How does an antibody recognize a surface that offers both kinds of charge side by side? The site on this target, a DUF2442 domain-containing protein from Sphingomonadaceae, consists largely of strands where acidic side chains lie among basic and hydrophobic ones. A charged group that suits one residue may repel its neighbor, and any polar group that is buried needs a partner to replace the water it loses.

The target sequence is: MIVPLDHTICDVRFERRSLCVELGDGRLLCAPLEWFPILNAAKAGQLDGFEIAGDGLSISWPDLGETVSSDFLLARRTGSEKML

The starting antibody Fv is: VH: DVQLVESGGGLVQPGGSRKLSCSASGFTFSKSRMHWVRQAPEKGLEWVAYIARGGLRQYYADTVKGRFTISRDDPKNTLFLQMTSLRSEDTAMYYCVRESVGSYYDLKGFWGQGTTLTVSS VL: DIVMTQATSSVPVTPGESVSISCRSSKSDLFDDDNQELYWFLQRPGQSPQLLIYRASYRYSGVPDRFSGSGSGTAFTLTISRLEAEDVGVYYCMQYSFRSITFGAGTKLELK

Computed backbone of the complex, before any changes:
């Protein structure tokens, strides 16, 4: 099945000190929390406080003042991309 | 205290339909990935489905694809499993399971007590 | 699809002994080559499953230190030292990758 490119964020998981997201087109992207000092320093449970933007193209943590876009993750990816 | 309470089980005829519910409390339900896991009598555990935060993505075990639908009502702190075309092999205890996305230590530590579905003539 | 194999279905045990339970996966977790998302659960008679070990080797909150997990790649072991009578029940391994969750068939510990 051919899926058009779709950078919207459909699922978010934290795994082994990485922020991992699934995009609308099925790609899995993971970035180490070390790339995001505010997230890396966050207390247990604060990472759950994210919101996905209405357009689906970014994740924000209002209580932490951090935002991560799908395009940033796509531009920075290095060997961590996994597909279903 | 975290609580997950399943309901909606019972006896159903083959080919029938049933909707299970899981009422959640003691945590921010809307921020969690949620799962259904089942256990047939005298059998092991089988993962059935999960639903992402906000209901944006759902995944199913192959054994239930096309027959079962997982959904959530975040304002009411409720998880659902809509089952159709039920078969005898769907007979099981169904558990609701919480997964926190922001805690490395609390991923799947909270299970409900389960609700029993029996598919029999 | 990943298949999780617990080759031993039942092990008779005596309190005080050490017991090891094996779990093998049909392939490595492609998501985290260094640490698999491998979990161990205990289901005591009449109870819901409870988490013992997450990510192959980390004890969940409140789990006694006589439980330890080890292994990597495709082979994993849960070890119970100084087994107590309350440790009887069925032990399940589980792998979790993004989108896929698979349990082993379970290994029952029962008092001899």
């Amino acid at each position: 099945m051919i899926v058009p490119l779709d950078h919207t964020i459909c699922d978010v998981r934290f795994e082994r000190r990485s922020l991992c997201v699934e995009l609308g087109d099925g790609r899995l992207l993971c970035a180490p929390l070390e790339w995001f000092p505010i997230l890396n320093a966050a207390k247990a449970g604060q990472l759950d406080g994210f919101e996905i933007a209405g357009d689906g193209l970014s994740i924000s943590w209002p209580d932490l003042g951090e935002t991560v876009s799908s395009d940033f993750l796509l531009a920075r990816r290095t060997g961590s991309e996994k597909m279903l | 205290d975290v609580q997950l309470v399943e309901s909606g089980g019972g006896l159903v005829q083959p080919g029938g339909s049933r909707k299970l519910s899981c009422s959640a409390s003691g945590f921010t339900f809307s921020k969690s990935r949620m799962h259904w896991v089942r256990q047939a009598p005298e059998k092991g555990l089988e993962w059935v489905a999960y639903i992402a935060r906000g209901g944006l993505r759902q995944y199913y075990a192959d054994t239930v694809k096309g027959r079962f639908t997982i959904s959530r009502d975040d304002p009411k702190n409720t998880l659902f499993l809509q089952m159709t075309s039920l078969r005898s092999e769907d007979t099981a205890m169904y558990y609701c399971v919480r997964e926190s996305v922001g805690s490395y230590y609390d991923l799947k530590g909270f299970w409900g007590q389960g609700t029993t579905l029996t598919v029999s003539s | 699809d990943i298949v999780m194999t617990q080759a031993t279905s039942s092990v008779p045990v005596t309190p005080g002994e050490s017991v090891s339970i094996s779990c093998r996966s049909s392939k490595s977790d492609l998501f985290d080559d260094d640490n698999q998302e491998l979990y161990w659960f205990l289901q005591r008679p009449g109870q819901s499953p409870q988490l013992l070990i997450y990510r192959a080797s980390y004890r969940y909150s409140g789990v006694p230190d006589r439980f330890s997990g080890s292994g990597s790649g495709t082979a994993f072991t849960l070890t119970i030292s100084r087994l107590e009578a309350e440790d009887v029940g069925v032990y399940y391994c589980m792998q979790y990758s993004f989108r896929s969750i698979t349990f082993g068939a379970g290994t029952k510990l029962e008092l001899k």

Binder residues carry the prefix HC (heavy chain) or LC (light chain) and are numbered sequentially along each chain; unprefixed residues belong to the target. Each mutant is made from and compared with the working design, the best one so far. All structures and binding effects here are computed estimates that experiments would have to confirm.

If the HC Gly102Ala mutant were built, would it bind better than the starting design?

Prediction: Probably not; they would be about even. In CDR-H3, HC Gly102 hydrogen-bonds to Asp48 through its backbone. Alanine keeps that bond and adds packing against Phe14, Leu47 and Asp48. There seems to be room for a methyl group but little reward for it, and the working design stays the same.

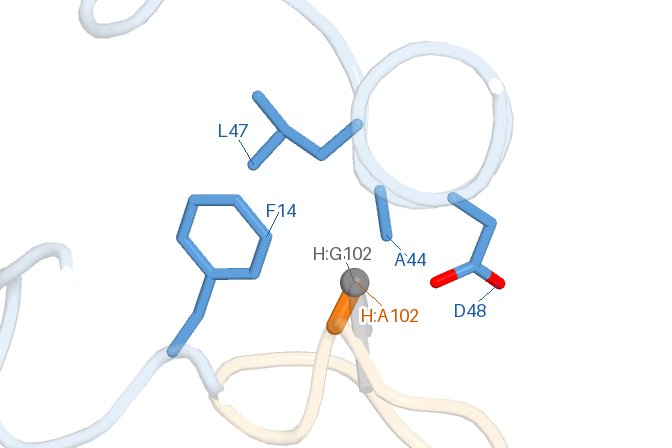
HC Gly102Ala is shown near Phe14, Leu47 and Asp48, with the old residue gray, the new one orange and target residues blue. Only one of the repeated predictions is pictured each time, with dashes for its possible hydrogen bonds; the text goes by what most predictions agree on, which may be fewer bonds.

Would LC Arg99Tyr be preferred over the working design for engaging the target?

Prediction: No; neither binds noticeably better. This CDR-L3 arginine forms a salt bridge with Glu22, bonds to the Gly26 backbone and rests against Leu84, whereas tyrosine finds no lasting contact. Other contacts shift too, but the tie suggests that these arginine interactions are dispensable. The mutation is not kept.

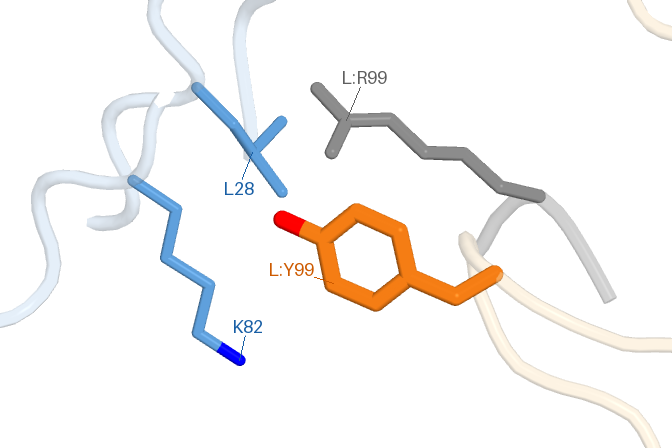
LC Arg99Tyr is shown with Leu28 and Lys82, the old binder superimposed on the new pose.

What happens to affinity when HC Gly102Ala and LC Phe98Trp are introduced together?

Prediction: Affinity rises. LC Phe98, in CDR-L3, lies against Asp11, Glu22 and Leu28. The larger tryptophan covers Arg13, Cys20, Val21, Glu22 and Leu28 and hydrogen-bonds to Glu15, while HC Ala102 retains the backbone bond to Asp48. Since the alanine alone changes little, the gain probably comes from the indole, whose broad face and NH donor suit a partly greasy, partly acidic patch. Both mutations enter the working design.

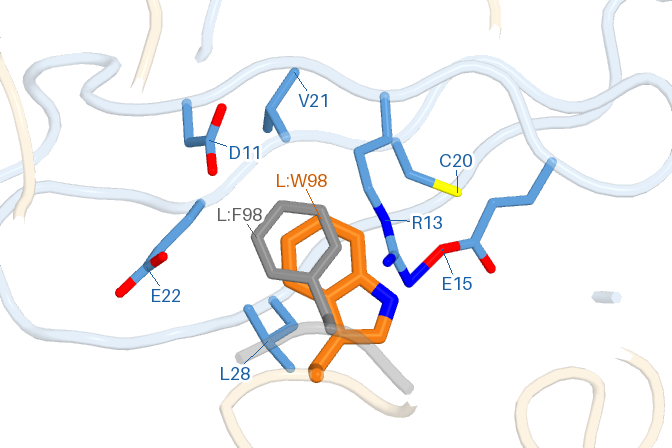
LC Phe98Trp is shown among Arg13, Glu15, Cys20, Val21, Glu22 and Leu28.

Would HC Arg33Lys with HC Ala52Tyr hurt the binder's grip?

Prediction: Yes, it would weaken binding. In CDR-H1, lysine preserves the salt bridge to Asp11 but loses the arginine's packing on Arg13 and its bond to the Val12 backbone. In CDR-H2, HC Tyr52 extends beyond the alanine's contact with Asp11 to Cys10 and Glu22, while HC Arg57 and HC Tyr59 stop packing on Glu22. The ring may crowd its neighbors, though either mutation could be responsible. Both are dropped.

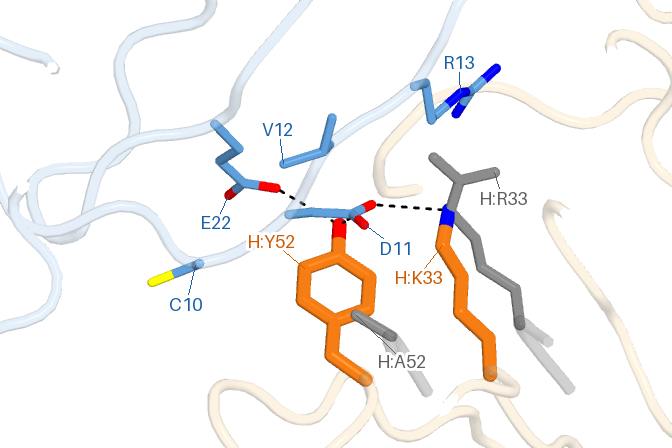
HC Arg33Lys and HC Ala52Tyr are shown with Cys10, Asp11, Val12, Arg13 and Glu22.

Would a mutant carrying HC Arg57Asn and LC Asp33Gly outdo the working design?

Prediction: Probably not; it would fall short. HC Arg57 reaches from CDR-H2 across Cys10 to pair with Glu22 and bond to the backbone of Leu23 and Gly24. LC Asp33, in CDR-L1, has no stable contact. The mutant cannot be placed reliably, so its contacts are unknown. A short, neutral asparagine plausibly fails to replace the arginine, but the glycine could also unsettle its loop. Neither is kept.

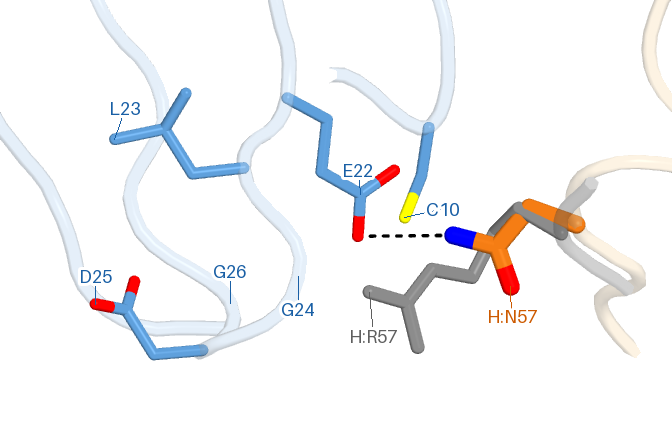
HC Arg57Asn is shown near Cys10, Glu22, Leu23 and Gly24.

Is the combination of HC Arg53Trp and LC Tyr96Gly preferable to the working design?

Prediction: No, the working design binds better. HC Arg53, in CDR-H2, packs on Phe50 and hydrogen-bonds to the backbone of Asp48 and Phe50. Tryptophan gives up those bonds and lies against Val12, Phe50 and Ile52. In CDR-L3, glycine removes the tyrosine's packing and hydrogen bond with Arg13. The added hydrophobic contact apparently fails to cover the combined losses, and the pair is discarded.

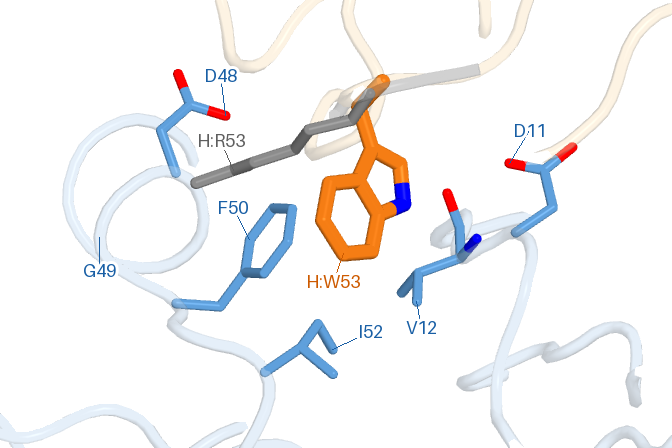
HC Arg53Trp is shown with Val12, Asp48, Phe50 and Ile52.

How does affinity respond to LC Tyr96Ile?

Prediction: It holds roughly steady. Isoleucine only grazes Arg13, with none of the tyrosine's hydrogen bonding, and LC Trp98 loses its bond to Glu15. The aromatic ring therefore looks unnecessary here, which shifts some suspicion in the previous mutant toward HC Arg53Trp, although glycine is a more drastic replacement than isoleucine. The working design is unchanged.

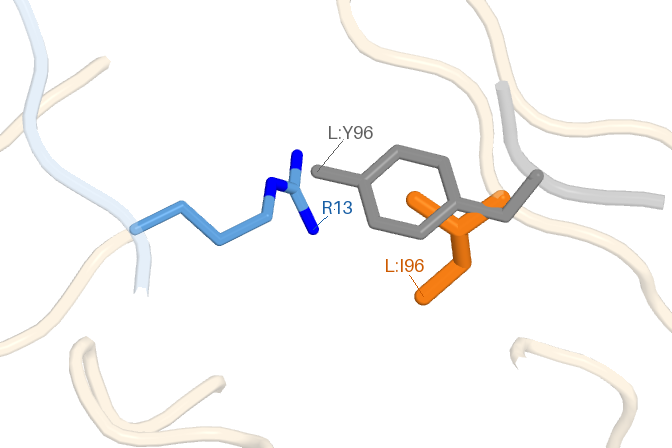
LC Tyr96Ile is shown beside Arg13.

Would HC Tyr50Trp loosen the binder's hold?

Prediction: Yes, binding would weaken. HC Tyr50, at the base of CDR-H2, hydrogen-bonds to Asp11; tryptophan merely packs against it. HC Arg53 also loses its bond to the Asp48 backbone, and LC Trp98 switches its bond from Glu15 to Glu22. A carboxylate is probably better served by a well-placed hydroxyl than by extra bulk, so tyrosine stays.

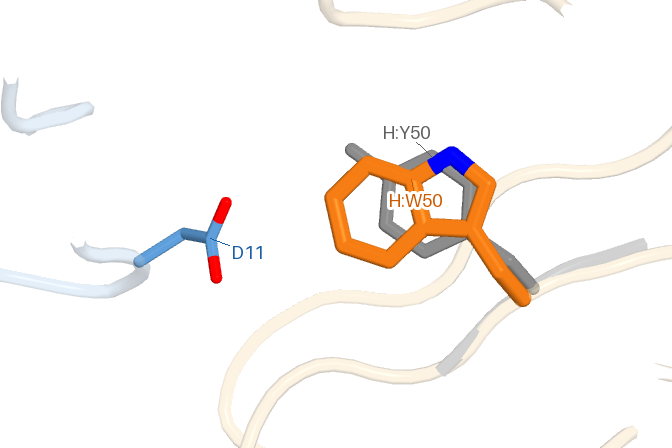
HC Tyr50Trp is shown beside Asp11.

Assuming HC Lys31Arg were made, would it beat the working design?

Prediction: Most likely, yes. This CDR-H1 lysine only brushes Asp48 and Gly49, and arginine does much the same while also reaching Gly45. A backbone hydrogen bond appears between HC Val101 and Phe14. The broader guanidinium group may sit better near the acidic Asp48, but such light contacts do not fully explain the gain. The mutation is carried forward.

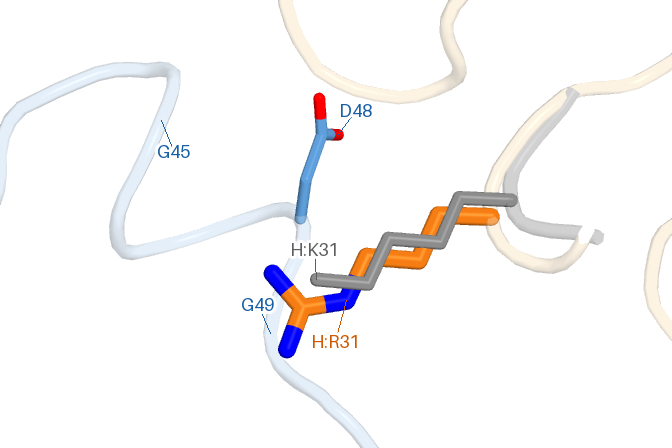
HC Lys31Arg is shown near Gly45, Asp48 and Gly49.

Would LC Tyr96Lys be favored over the working design?

Prediction: Yes, it binds better. The tyrosine's contacts with Arg13 disappear, and lysine just reaches Glu15. LC Trp98 moves its hydrogen bond from Glu15 to Glu22, and HC Arg33 loses its salt bridge with Asp11. Since neutral isoleucine brings no advantage at this position, a positive charge near Glu15 is a reasonable explanation, even without a defined salt bridge. The lysine joins the working design.

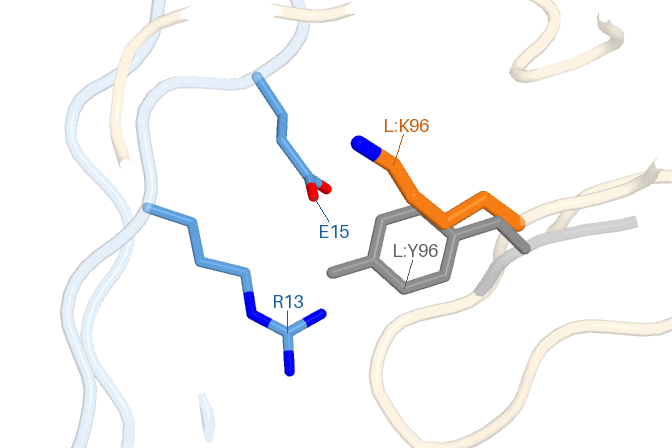
LC Tyr96Lys is shown with Arg13 and Glu15.

What do HC Tyr59Asn and LC Trp98Gln together do to affinity?

Prediction: Affinity falls sharply. HC Tyr59, in CDR-H2, hydrogen-bonds to Glu22, but the shorter asparagine makes no lasting contact. LC Gln98 still bonds to Glu22 and touches Leu28, yet gives up the indole's coverage of Asp11, Arg13, Cys20 and Val21. HC Tyr50 also loses its bond to Asp11. Polar groups alone seem a poor substitute for these rings, though the cost cannot be divided between them. Both aromatics stay.

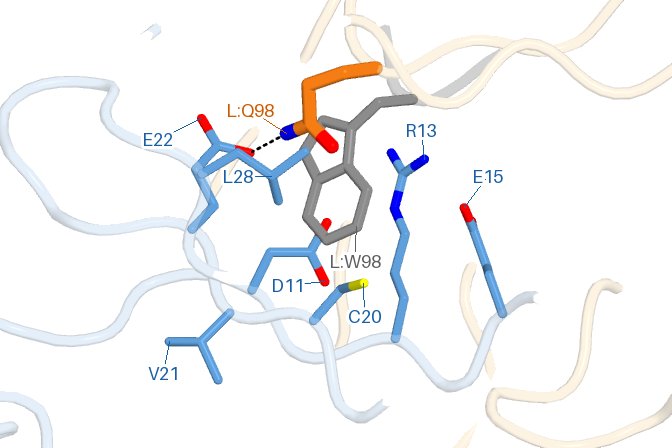
LC Trp98Gln is shown among Asp11, Arg13, Cys20, Val21, Glu22 and Leu28.

Would HC Tyr104Gly with LC Glu37Gln harm binding?

Prediction: Yes, the grip would weaken. HC Tyr104, in CDR-H3, packs on Glu15 and bonds to the Arg16 backbone, and glycine does neither. In CDR-L1, glutamine removes a negative charge close to Glu15, which should if anything be welcome. The lost tyrosine contacts or a more flexible loop may account for the decline, but this pair cannot establish that. Neither mutation is kept.

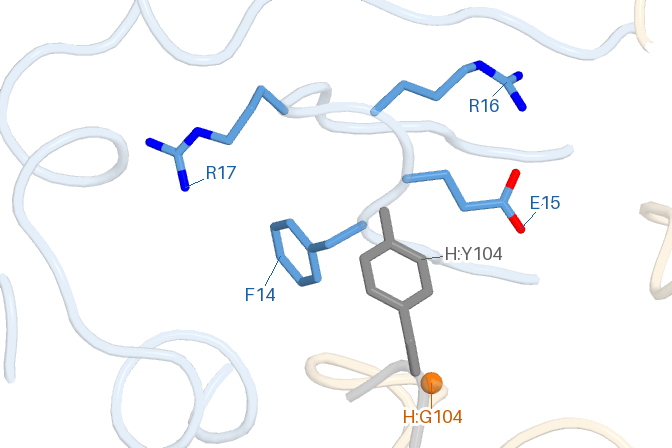
HC Tyr104Gly is shown alongside Phe14, Glu15, Arg16 and Arg17.

If LC Asp34Gly and LC Asn35Asp were combined, would the mutant surpass the working design?

Prediction: Most likely, yes. In CDR-L1, LC Asp34 has no stable contact, while LC Asn35 packs on Arg16 and bonds to it through its backbone. In the mutant, LC Gly34 supplies the backbone bond to Arg16, and LC Asp35 lies near the like-charged Glu15. Glycine may let the loop settle differently, but the contacts offer no clear reason for the improvement. The two are carried forward together.

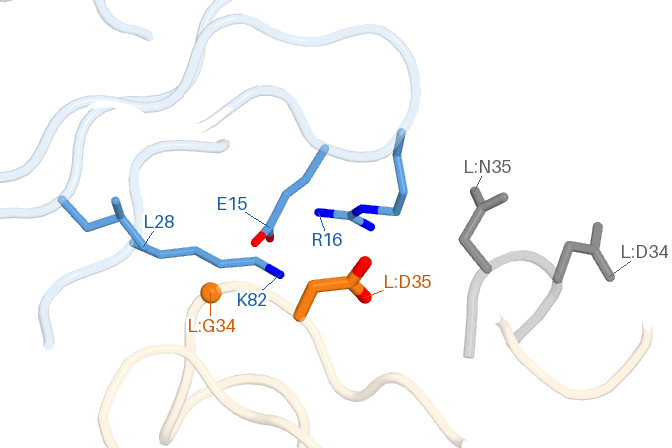
LC Asp34Gly and LC Asn35Asp are shown with Glu15 and Arg16, the old binder overlaid on the new pose.

Would HC Tyr104Ser be a better choice than the working design?

Prediction: No; the two bind about equally. In the current pose HC Tyr104 no longer makes steady contact with the target, and neither does serine. The earlier glycine replaces a tyrosine that is still engaged, so a side chain's value may depend on the design around it. The serine is not adopted.

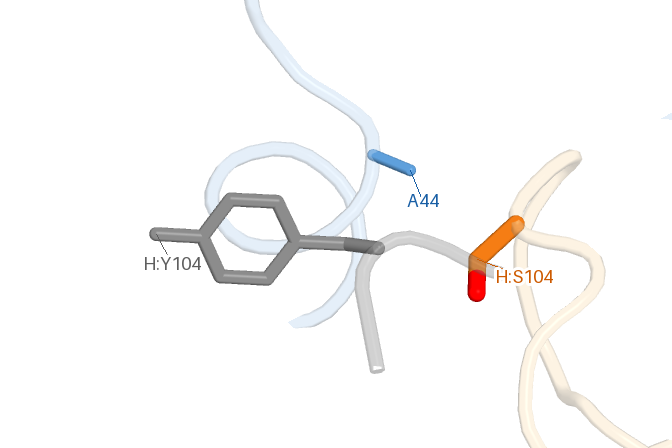
HC Tyr104Ser is shown with Ala44, the old binder superimposed on the new pose.

Where does affinity go with HC Val101Pro and HC Tyr105Arg?

Prediction: It falls. Both sit in CDR-H3. Proline packs against Asp48, which valine only skims. Arginine replaces a tyrosine with no stable contact and bonds to the Asn40 backbone, but it also approaches the positive Arg17. Charge repulsion or proline's restriction of the backbone could outweigh the new contacts. The pair is dropped.

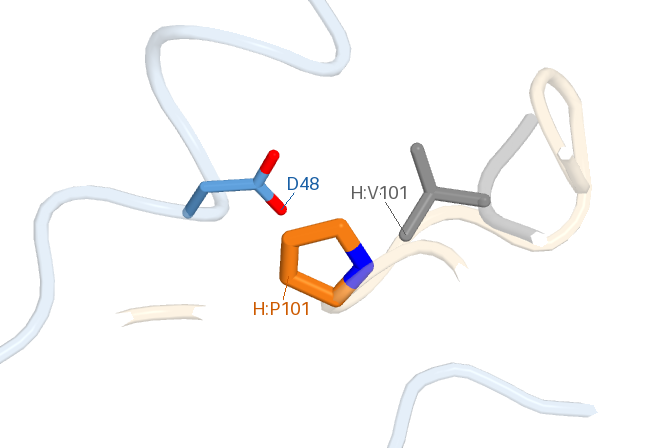
HC Val101Pro is shown beside Asp48, the old binder overlaid on the new pose.

Would LC Glu37Gln by itself hurt the grip?

Prediction: No, binding should hold steady. Glutamine removes the like-charge encounter with Glu15 without finding a lasting partner, and LC Asp35 gains a bond to the Arg16 backbone. That repulsion apparently costs little. The tie also points toward HC Tyr104Gly as the liability in the earlier pair, although the background has changed. The working design keeps its glutamate.

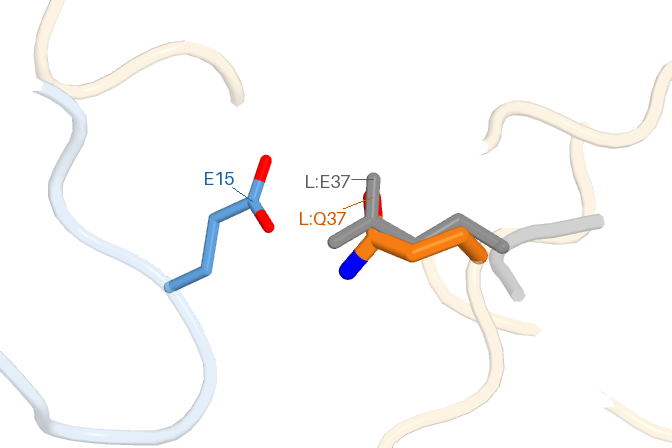
LC Glu37Gln is shown near Glu15.

Would a mutant with HC Arg31Met and HC Tyr50Phe bind better than the working design?

Prediction: Probably not; it would fall far short. Methionine packs on Asp48, as the arginine now does, but carries no charge. HC Tyr50 by now packs on and hydrogen-bonds to both Asp11 and Arg13, whereas phenylalanine scarcely reaches them. Together with the tryptophan result, this suggests that the hydroxyl matters, though the lost charge may share the blame. Both mutations are discarded.

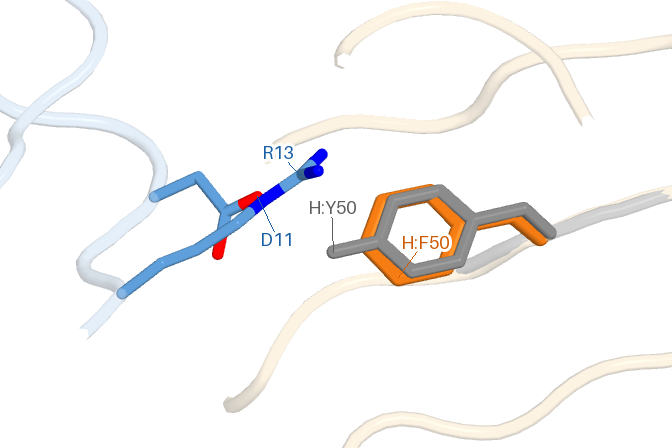
HC Tyr50Phe is shown with Asp11 and Arg13.

Would LC Leu30Val be preferred over the working design?

Prediction: No; neither has a clear edge. This CDR-L1 leucine makes no steady contact, and valine only brushes Leu84. Exchanging hydrophobic side chains at the rim of the interface seems to matter little, and leucine stays.

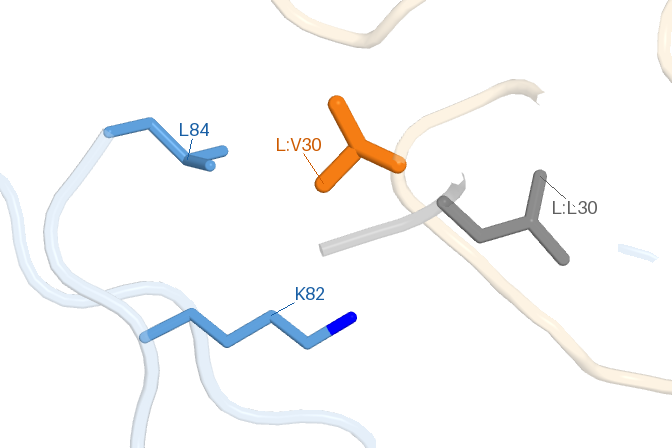
LC Leu30Val is shown near Lys82 and Leu84.

The best design overall carries HC Lys31Arg, HC Gly102Ala, LC Asp34Gly, LC Asn35Asp, LC Tyr96Lys and LC Phe98Trp. It is predicted to bind far better than the starting design, with a confidently modelled interface.

Its sequence is: VH: DVQLVESGGGLVQPGGSRKLSCSASGFTFSRSRMHWVRQAPEKGLEWVAYIARGGLRQYYADTVKGRFTISRDDPKNTLFLQMTSLRSEDTAMYYCVRESVASYYDLKGFWGQGTTLTVSS VL: DIVMTQATSSVPVTPGESVSISCRSSKSDLFDDGDQELYWFLQRPGQSPQLLIYRASYRYSGVPDRFSGSGSGTAFTLTISRLEAEDVGVYYCMQKSWRSITFGAGTKLELK

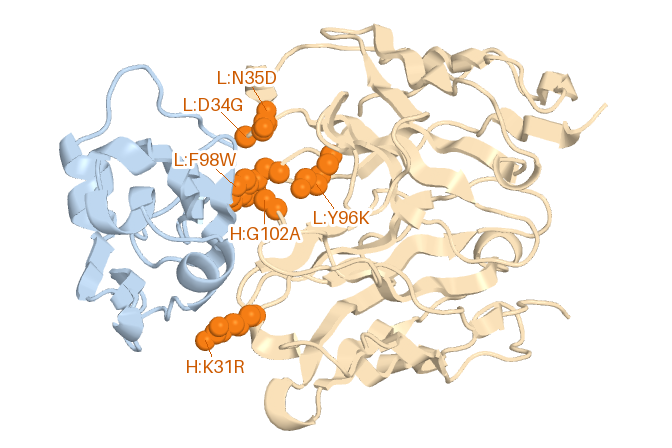
The final complex is shown with the target pale blue, the binder pale orange and side chains that differ from the start as orange spheres.

What does this target want from a binder? The predictions favor aromatic side chains that also hydrogen-bond across its strands: LC Trp98 over Arg13, Cys20, Glu22 and Leu28, HC Tyr50 at Asp11 and Arg13, and HC Tyr59 at Glu22. Around them, they favor long basic side chains, with HC Arg31 at Asp48, LC Lys96 toward Glu15, HC Arg57 at Glu22 and HC Arg53 against the backbone of Asp48 and Phe50. The evidence for HC Arg53, HC Arg57 and HC Tyr59 comes only from paired mutations, as does the support for LC Gly34 with LC Asp35 near Arg16.

The predictions argue against losing the HC Tyr50 hydroxyl or shrinking the central rings, and more tentatively against bulk at HC position 52 or proline and added positive charge in CDR-H3. They give no reason to chase every salt bridge, since the one between HC Arg33 and Asp11 is absent from the best design.